Mutating an antibody Fv against a DUF3024 domain

The target, a DUF3024 domain-containing protein from Larkinella punicea: MPMDILTTVDIIEIMENYIEKVRPPENIRKQLDLSYRIEDQSVILTEIRPIWNNPSESAEYSYAKATFIKSKNVWKIFWLRANLKWYSYEPMPEVSTLKEFLEIIDEDDYHCFKG

The starting antibody Fv: VH: QVQLQESGPGLVKPSETLSLTCTVSGGSLLGKYDSLGWIRQPPGKGLEWIGSIDDDEFTMYNPSLKSRVTISVDTSKNQFSLKMNSMTAADTAVYYCARHEGPHDFPPARANDIAFHYWGQGTLVTVSS VL: QSALTQPPSVSGAPGQRVAISCTGSSANLVFRNYVHWYQQLPRTAPKLLIYGSSKRHSGVPDRFSGSQSGTSASLVITGLQPEDEADYFCQSYFKHELLSVFGTGTKVTVL

The predicted pose of the binder on its target:
């Protein structure tokens, strides 16, 4: 179920500002860049980097997800486990705002999100 | 302290199926975020990862071997199994099981950082007619 | 075809420093993945030395250290000792490929 248009606009503004803040310098972006996508009630963070055994091509790799639960007005936080399944982020399963999610991802206290 | 012991036949005929077990003692079979890998080493050569199984029983296989390999777990026997079909002389190697020890306490620190913390002593498998 | 590349051998006199490199077929990929190092003494199973690119496993002497740049990883042995003569392997896990990859191996000889 997709989010409503007004909520989506607010999320896009937050995410565009965040990505611009944390993206690598332009001269590194061919080797590592950051992006996001919105799917239904979720915001998903991604890395864009060359495929390890075919470096002429790049792929987009998901590493963090926040899912909005409208009835509770919270964001559930997920990390992508080594088996490529989304697991609840046990140290902090929920936050009140999308910005709080992004702070957790930047800190990555337990090295669950970024390698 | 967790200990791993490989067991199975030392000699396999060409085209037959290798069946090995890895028995876990001195600890739990697999805790949360743990996994077990099978690795082989032809005599005088390097290490080749065959595949792994994690605490969710999710299996991962080396793409070069995937069509011939099955890894499974028997919780009642505290054992992991490796089956490899269609053995050839090129499969002659020492076979190891090795355990990745994930974070056992909450929180799940470095749970995606897959290494092999504990190894069995290995078992030589020779493929010969 | 796809393995992490290591020099086949390195050597040093006792007390010297040796370094072993570990690079992928695309050097960029090691930069985003943790690299682990194993020591294999003759006729024994491998033993974990360094995990998470730089952390020593329990019981590993201080003279072993690991580091990683964005394109490669390195294992360094300082104060080289005769018992350090062994084969050394790097390894990394490529999550999105669901693949563990070992390096080609390096024989360390103590002169």
């Amino acid at each position: 179920m997709p989010m409503d248009i007004l909520t989506t606009v607010d999320i896009i503004e937050i995410m565009e500002n965040y990505i611009e803040k944390v993206r690598p310098p332009e001269n590194i972006r061919k080797q590592l860049d950051l992006s996001y996508r919105i799917e239904d009630q979720s915001v998903i963070l991604t890395e864009i980097r060359p495929i390890w055994n075919n470096p002429s091509e790049s792929a987009e790799y998901s590493y963090a997800k926040a899912t909005f639960i409208k009835s509770k007005n919270v964001w559930k936080i997920f990390w992508l486990r080594a088996n490529l399944k989304w697991y609840s982020y046990e140290p902090m399963p929920e936050v009140s705002t999308l910005k709080e999610f992004l702070e957790i991802i930047d800190e990555d206290d337990y090295h669950c999100f970024k390698g | 302290q967790v200990q791993l012991q490989e067991s199975g036949p030392g000699l396999v005929k060409p085209s037959e199926t290798l069946s090995l077990t890895c028995t876990v003692s001195g600890g739990s079979l697999l805790g949360k975020y743990d996994s077990l890998g099978w690795i082989r080493q032809p005599p005088g050569k390097g290490l080749e990862w065959i595949g792994s199984i994690d605490d969710d029983e999710f299996t991962m296989y080396n793409p070069s071997l995937k069509s011939r390999v099955t890894i499974s777990v028997d919780t009642s026997k505290n054992q992991f199994s490796l089956k490899m079909n269609s053995m050839t002389a090129a499969d002659t190697a020492v076979y190891y099981c090795a355990r990745h020890e994930g974070p056992h306490d909450f929180p799940p620190a470095r749970a995606n950082d897959i290494a092999f913390h504990y190894w069995g002593q290995g078992t030589l498998v020779t493929v010969s007619s | 075809q796809s393995a992490l590349t290591q020099p086949p051998s390195v050597s040093g006199a006792p007390g010297q420093r040796v370094a072993i490199s570990c690079t992928g077929s695309s050097a960029n990929l090691v930069f985003r993945n943790y690299v682990h190092w194993y020591q294999q003494l003759p006729r024994t199973a491998p033993k974990l030395l360094i995990y998470g690119s730089s952390k020593r496993h329990s019981g590993v002497p201080d003279r072993f250290s690991g580091s990683q740049s964005g394109t490669s990883a390195s294992l360094v042995i300082t104060g080289l000792q005769p018992e350090d003569e062994a084969d050394y392997f790097c390894q990394s896990y490529f999550k999105h490929e669901l693949l563990s990859v070992f390096g080609t191996g390096t024989k360390v000889t103590v002169l």

The site centres on target residues W79 to Y87, where R81 offers a positive charge and L80 and L84 offer nonpolar surface. The heavy chain also reaches target E90, P91 and Y110, while the light chain meets E47, W52 and Y61. Residues are numbered sequentially along each chain, not by an antibody scheme.

Every structure and binding outcome here is a computer prediction, not a measurement. Each trial mutates the baseline, meaning the best design so far.

Trial 1. Heavy-chain Y33 rests against target W79 and R81. Does Y33T compromise predicted binding relative to the baseline? Result: Yes, it does. Threonine only grazes R81, and heavy-chain N112 and R110 each lose a hydrogen bond to the target backbone. The short side chain probably cannot cover the surface that the ring did.

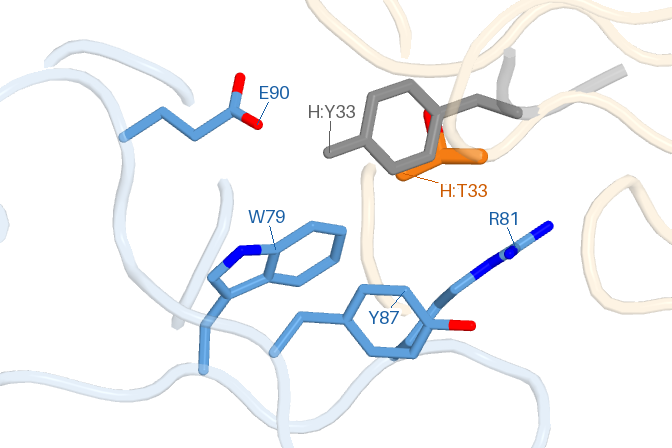
Heavy-chain Y33T near target W79, R81, Y87 and E90, with the old side chain gray, the new one orange and target residues blue. These views use one predicted model apiece and draw its polar contacts as dashes; only those that persist from model to model count as bonds in the text.

Trial 2. Heavy-chain F58 touches target N83, and light-chain F94 touches target W52. Is F58L with F94D a predicted gain or loss for binding? Result: Seemingly a loss. The antibody settles differently, with L58 against A82 and N83 and D94 making no lasting contact. Aspartate is probably a poor partner for tryptophan's ring, though the two mutations cannot be judged separately.

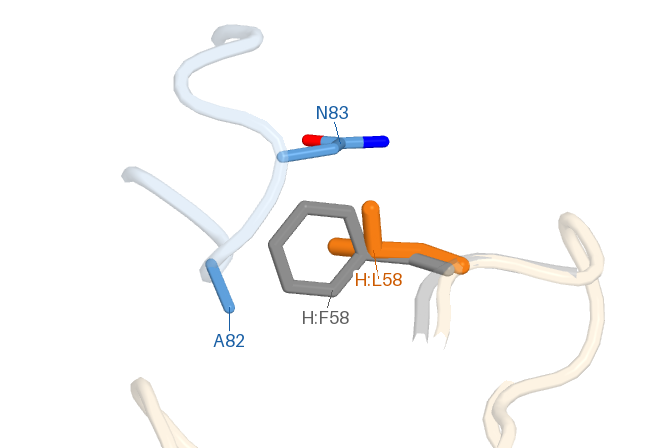
Heavy-chain F58L near target A82 and N83, with the old binder laid onto the new pose.

Trial 3. Heavy-chain K32 forms a salt bridge with target E90, and light-chain F94 lies against W52. Where does heavy-chain K32T with F94Y fall: predicted stronger binder, weaker binder or no change? Result: No change. The salt bridge goes, while Y94 keeps the W52 contact. That bridge may be dispensable, unless tyrosine makes up for it.

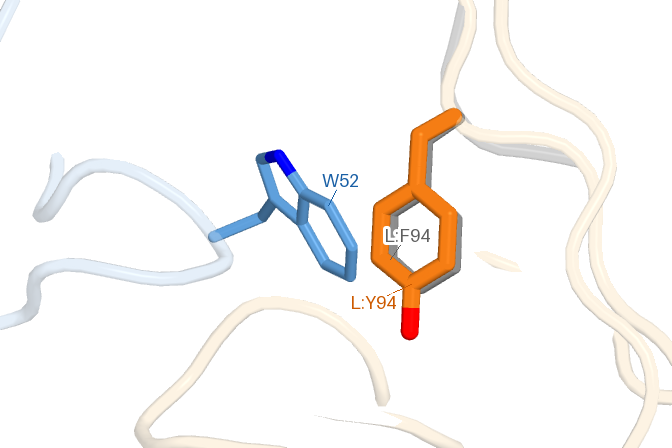
Light-chain F94Y beside target W52.

Trial 4. Light-chain R32 touches target L32 and forms a salt bridge with E47, while light-chain E97 touches W52. Is the variant with R32G and E97D a poorer predicted binder than the baseline? Result: Yes, a poorer binder. D97 still reaches W52, but G32 merely brushes target K114 and G115. Losing arginine's charge and reach is the likelier cause, although both mutations may contribute.

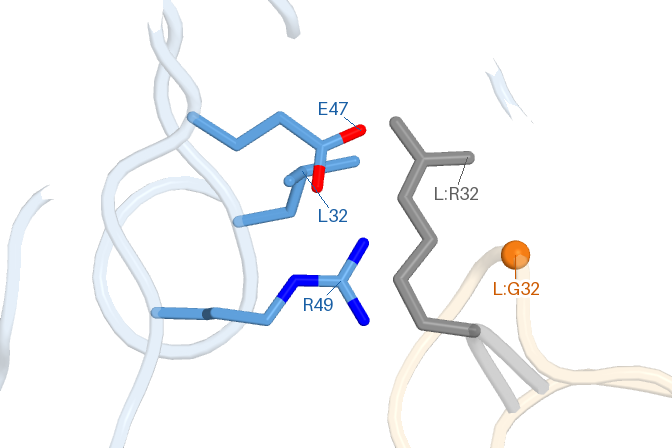
Light-chain R32G near target L32, E47 and R49.

Trial 5. Heavy-chain D56 pairs with the charge of target R81 and hydrogen-bonds to N83 and Y87, while light-chain F94 meets W52. Do D56N and F94L together compromise predicted binding? Result: Yes, they do. Neither new residue holds a steady contact, and heavy-chain D54 loses its own salt bridge to R81. Light-chain E97 gains one to target R49, evidently too little to offset the missing acid, the missing ring or both.

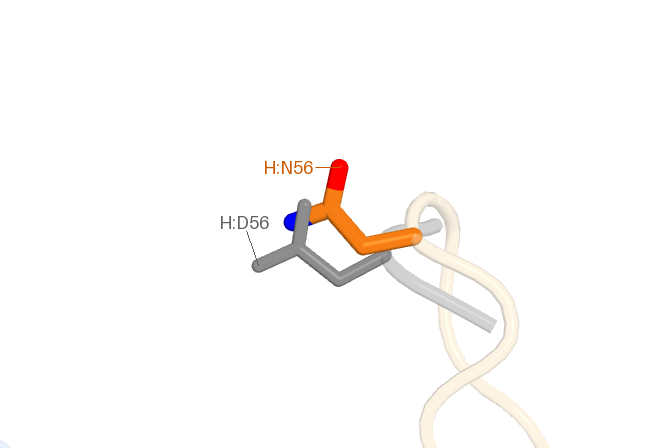
Heavy-chain D56N, with the old binder laid onto the new pose and no target residue near enough to draw.

Trial 6. Heavy-chain F106 touches target E90 and P91. Heavy-chain N112 lies against W79 and R81 and hydrogen-bonds to the backbone of L80, A82 and C112. Would you call F106W with N112S a predicted gain or loss? Result: Seemingly a wash. W106 extends to target W79, Y89 and C112, while S112 keeps only faint contacts. The larger ring may repay what the smaller polar residue gives up.

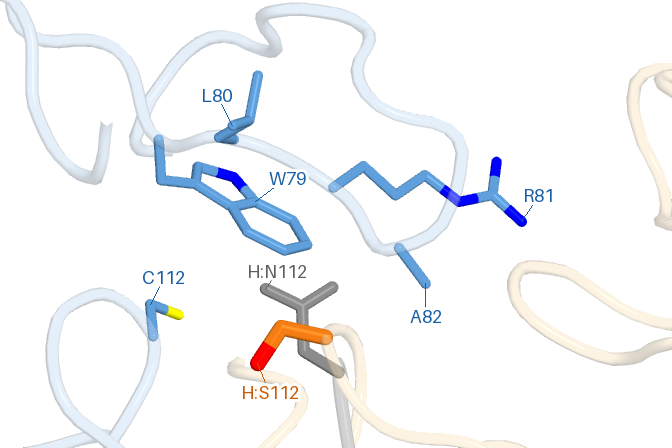
Heavy-chain N112S near target W79, L80, R81, A82 and C112.

Trial 7. Light-chain E97 sits against target W52. Sort E97Q by predicted binding: stronger, weaker or no change? Result: No change. Glutamine keeps that contact and adds a hydrogen bond to target Y61. The negative charge appears unnecessary here, and an extra hydrogen bond does not guarantee a benefit.

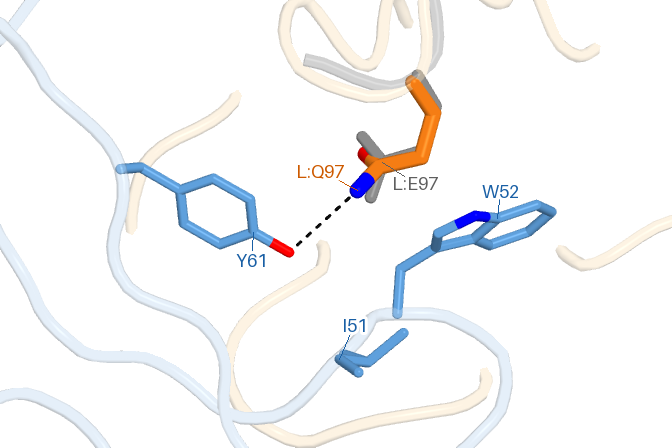
Light-chain E97Q near target I51, W52 and Y61.

Trial 8. Heavy-chain D56 has a salt bridge to target R81 and hydrogen bonds to N83 and Y87. Is the D56E variant a poorer predicted binder than the baseline? Result: No, it is a better binder, and D56E is carried forward. Glutamate keeps all three links, adds a salt bridge to target K85 and rests against Y87, which heavy-chain Y33 now touches too. One extra methylene probably lets the same charge reach further into this basic, polar patch.

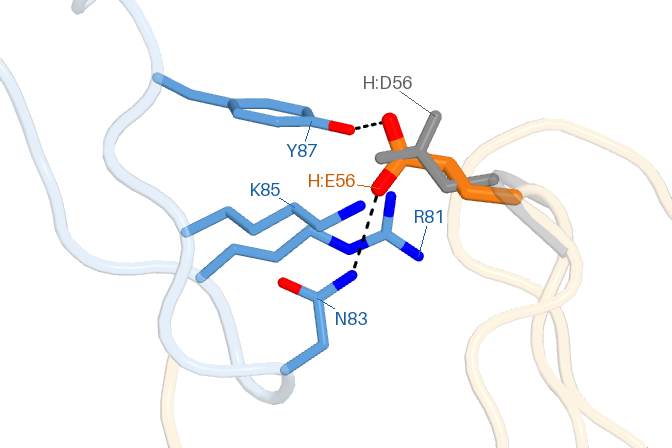
Heavy-chain D56E among target R81, N83, K85 and Y87.

Trial 9. In the new baseline, heavy-chain P108 touches target W79, Y89, P91, Y110 and C112. Does P108S compromise predicted binding? Result: No, it roughly matches the baseline. Serine only skims Y110 and H111, but heavy-chain P107 trades Y110 for W79 and C112. The loop seems able to rearrange so that one proline covers for the other.

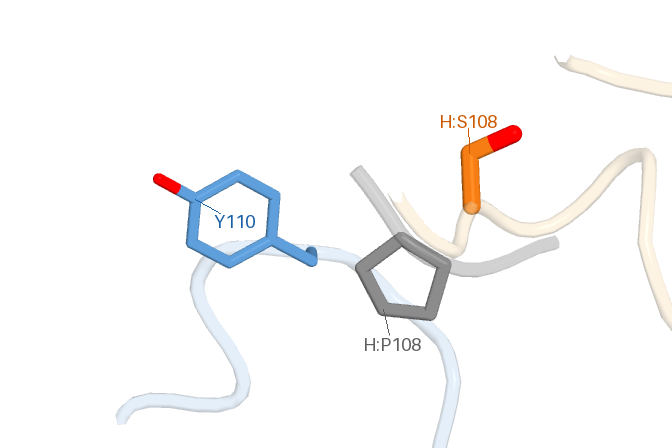
Heavy-chain P108S near target Y110, with the old binder laid onto the new pose.

Trial 10. Light-chain R32 touches target L32, forms a salt bridge with E47 and lies close to the like charge of K114. Is R32N a predicted gain or loss? Result: Seemingly a loss. Asparagine makes only a glancing contact with target R49. Any relief from repulsion by K114 appears to be outweighed by losing the E47 bridge and the long side chain's packing.

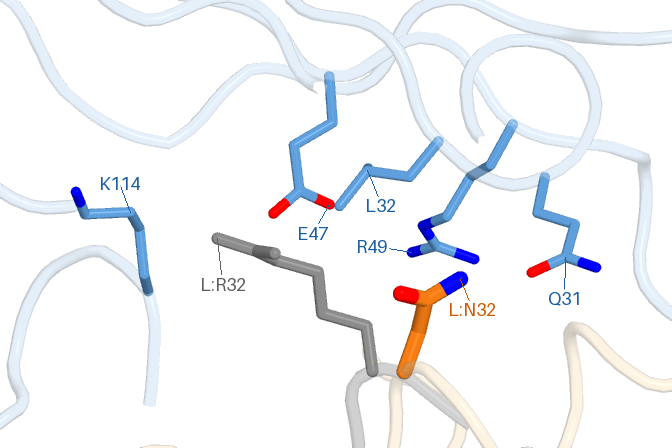
Light-chain R32N near target Q31, L32, E47, R49 and K114.

Trial 11. Light-chain L98 leans on target N83 and L84. Which bin suits L98Q: predicted stronger binder, weaker binder or no change? Result: Weaker binder. Glutamine retains only L84, heavy-chain E56 loses its hydrogen bond to N83, and light-chain Y34 lets go of target G115. A polar amide probably suits the neighbouring L84 less well than leucine does.

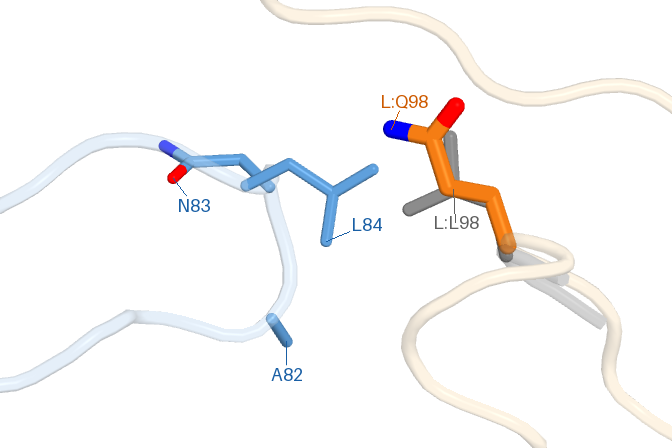
Light-chain L98Q near target A82, N83 and L84.

Trial 12. Heavy-chain Y33 now contacts target W79, R81 and Y87. Is the Y33W variant a poorer predicted binder than the baseline? Result: Yes, a poorer binder. Tryptophan touches the same three residues, so its own contacts do not explain the drop. Hydrogen bonds from heavy-chain E56 to N83 and light-chain Y34 to G115 disappear, suggesting that the bulkier ring disturbs the wider fit. Tyrosine may be the best size of the three tried.

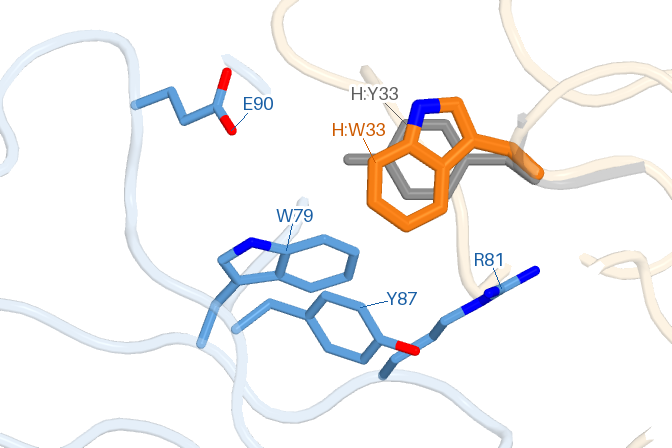
Heavy-chain Y33W near target W79, R81, Y87 and E90.

Trial 13. Heavy-chain D55 forms a salt bridge with target R81. Light-chain Y93 touches A82 and hydrogen-bonds to its backbone. Do D55Y and Y93H compromise predicted binding? Result: Yes, severely. The antibody repositions, with Y55 against R81 but lacking the charge, and H93 leaving A82 for a faint contact with G115. Heavy-chain E56 also loses its bridge to K85. Removing two polar anchors at once probably unsettles the site, though their shares are unknown.

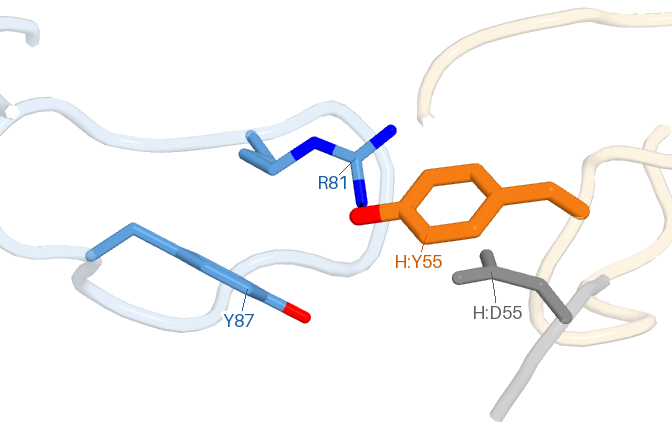
Heavy-chain D55Y near target R81 and Y87.

Trial 14. Heavy-chain D55 pairs with target R81, while light-chain R32 pairs with E47 and touches L32 and K114. Is D55W with R32K a predicted gain or loss? Result: Seemingly a large loss. K32 keeps the E47 bridge but no other contact, W55 lies against Y87 instead of R81, and heavy-chain Y33 loses W79 and Y87. Both variants with a ring at heavy-chain 55 fare badly, which suggests that the aspartate matters, although neither isolates it.

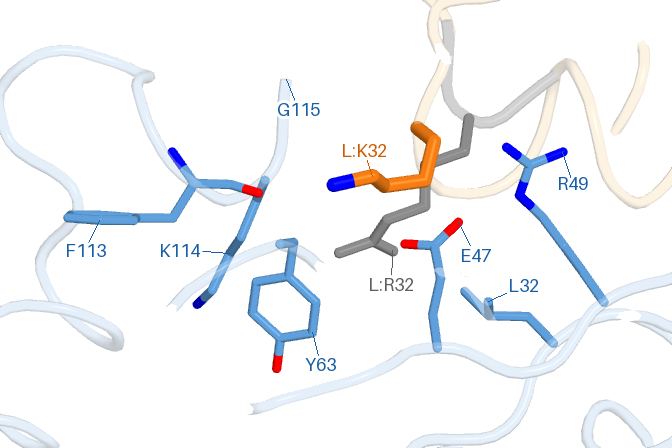
Light-chain R32K near target L32, E47, R49, Y63, F113, K114 and G115.

Trial 15. Heavy-chain F58 touches target N83. Light-chain H96 touches Y61 and L84 and hydrogen-bonds to the backbone of S62. Sort F58V with H96Y by predicted binding: stronger, weaker or no change? Result: Stronger, and both mutations join D56E in the baseline. V58 still meets N83, while Y96 keeps histidine's contacts and adds packing against S62 and L80. The larger ring plausibly fills this largely nonpolar patch better, but neither mutation is tested alone. The gain comes even though heavy-chain E56 loses its bridge to K85.

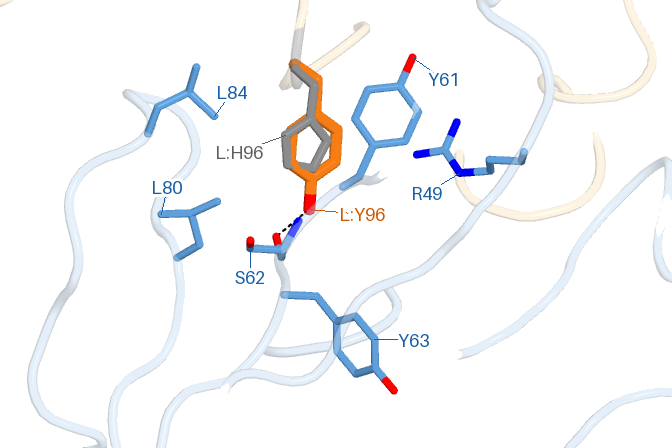
Light-chain H96Y near target R49, Y61, S62, Y63, L80 and L84.

Trial 16. Heavy-chain A109 touches target Y110. Is the A109R variant a poorer predicted binder than the baseline? Result: No, an equivalent binder, so alanine stays. Arginine keeps Y110 and adds a hydrogen bond to the backbone of target D109. The cost of ordering a long, flexible side chain may cancel that benefit.

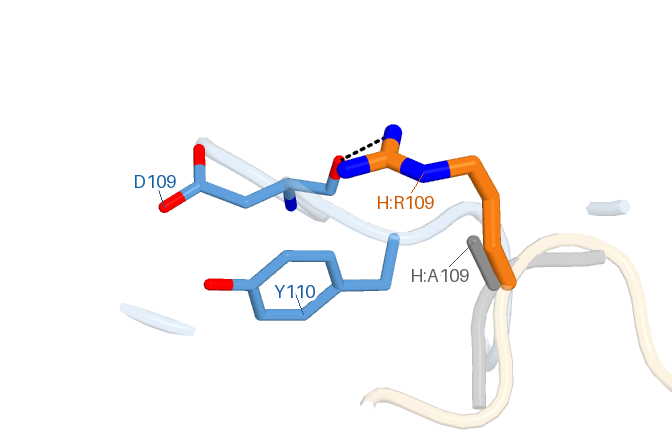
Heavy-chain A109R beside target D109 and Y110.

Trial 17. Light-chain Y34 rests on target G115. Does Y34N compromise predicted binding? Result: Yes, it does. Asparagine makes no lasting contact, and heavy-chain N112 trades its hydrogen bonds to the L80 and A82 backbone for one to H111. The tyrosine may both reach the target and help position the neighbouring heavy-chain loop.

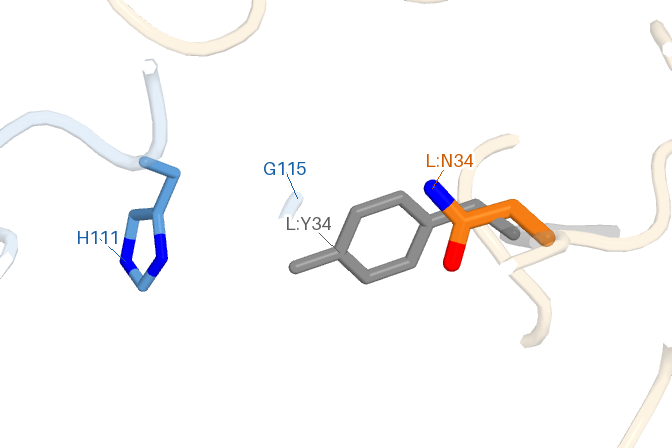
Light-chain Y34N near target H111 and G115.

The best design overall comes from trial 15 and carries heavy-chain D56E and F58V with light-chain H96Y. It is predicted to bind better than the start, and its interface is modelled with confidence.

Its sequence: VH: QVQLQESGPGLVKPSETLSLTCTVSGGSLLGKYDSLGWIRQPPGKGLEWIGSIDDEEVTMYNPSLKSRVTISVDTSKNQFSLKMNSMTAADTAVYYCARHEGPHDFPPARANDIAFHYWGQGTLVTVSS VL: QSALTQPPSVSGAPGQRVAISCTGSSANLVFRNYVHWYQQLPRTAPKLLIYGSSKRHSGVPDRFSGSQSGTSASLVITGLQPEDEADYFCQSYFKYELLSVFGTGTKVTVL

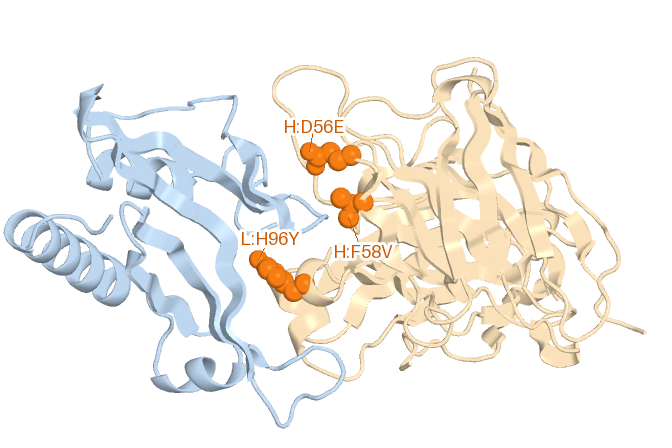
The whole final complex, with the target pale blue, the binder pale orange and side chains that differ from the start as orange spheres.

What does this target want from a binder? The predictions favor acids facing target R81, with aspartate at heavy-chain 55 and glutamate at 56, and arginine at light-chain 32 facing target E47. They favor tyrosine at heavy-chain 33 against W79 and R81, and at light-chain 34 against G115. Around target A82 to L84, the preferred design has light-chain Y93, Y96 and L98, with a compact valine at heavy-chain 58. An aromatic ring at light-chain 94 keeps contact with target W52. The support for heavy-chain 55 and 58 and light-chain 93, 94 and 96 comes only from paired mutations.

Heavy-chain 108 and 109 and light-chain 97 tolerate the substitutions tried, without predicted gain. The predictions argue against removing the acids near R81, shortening light-chain R32 or Y34, making light-chain L98 polar, or swapping heavy-chain Y33 for a much smaller or a bulkier side chain.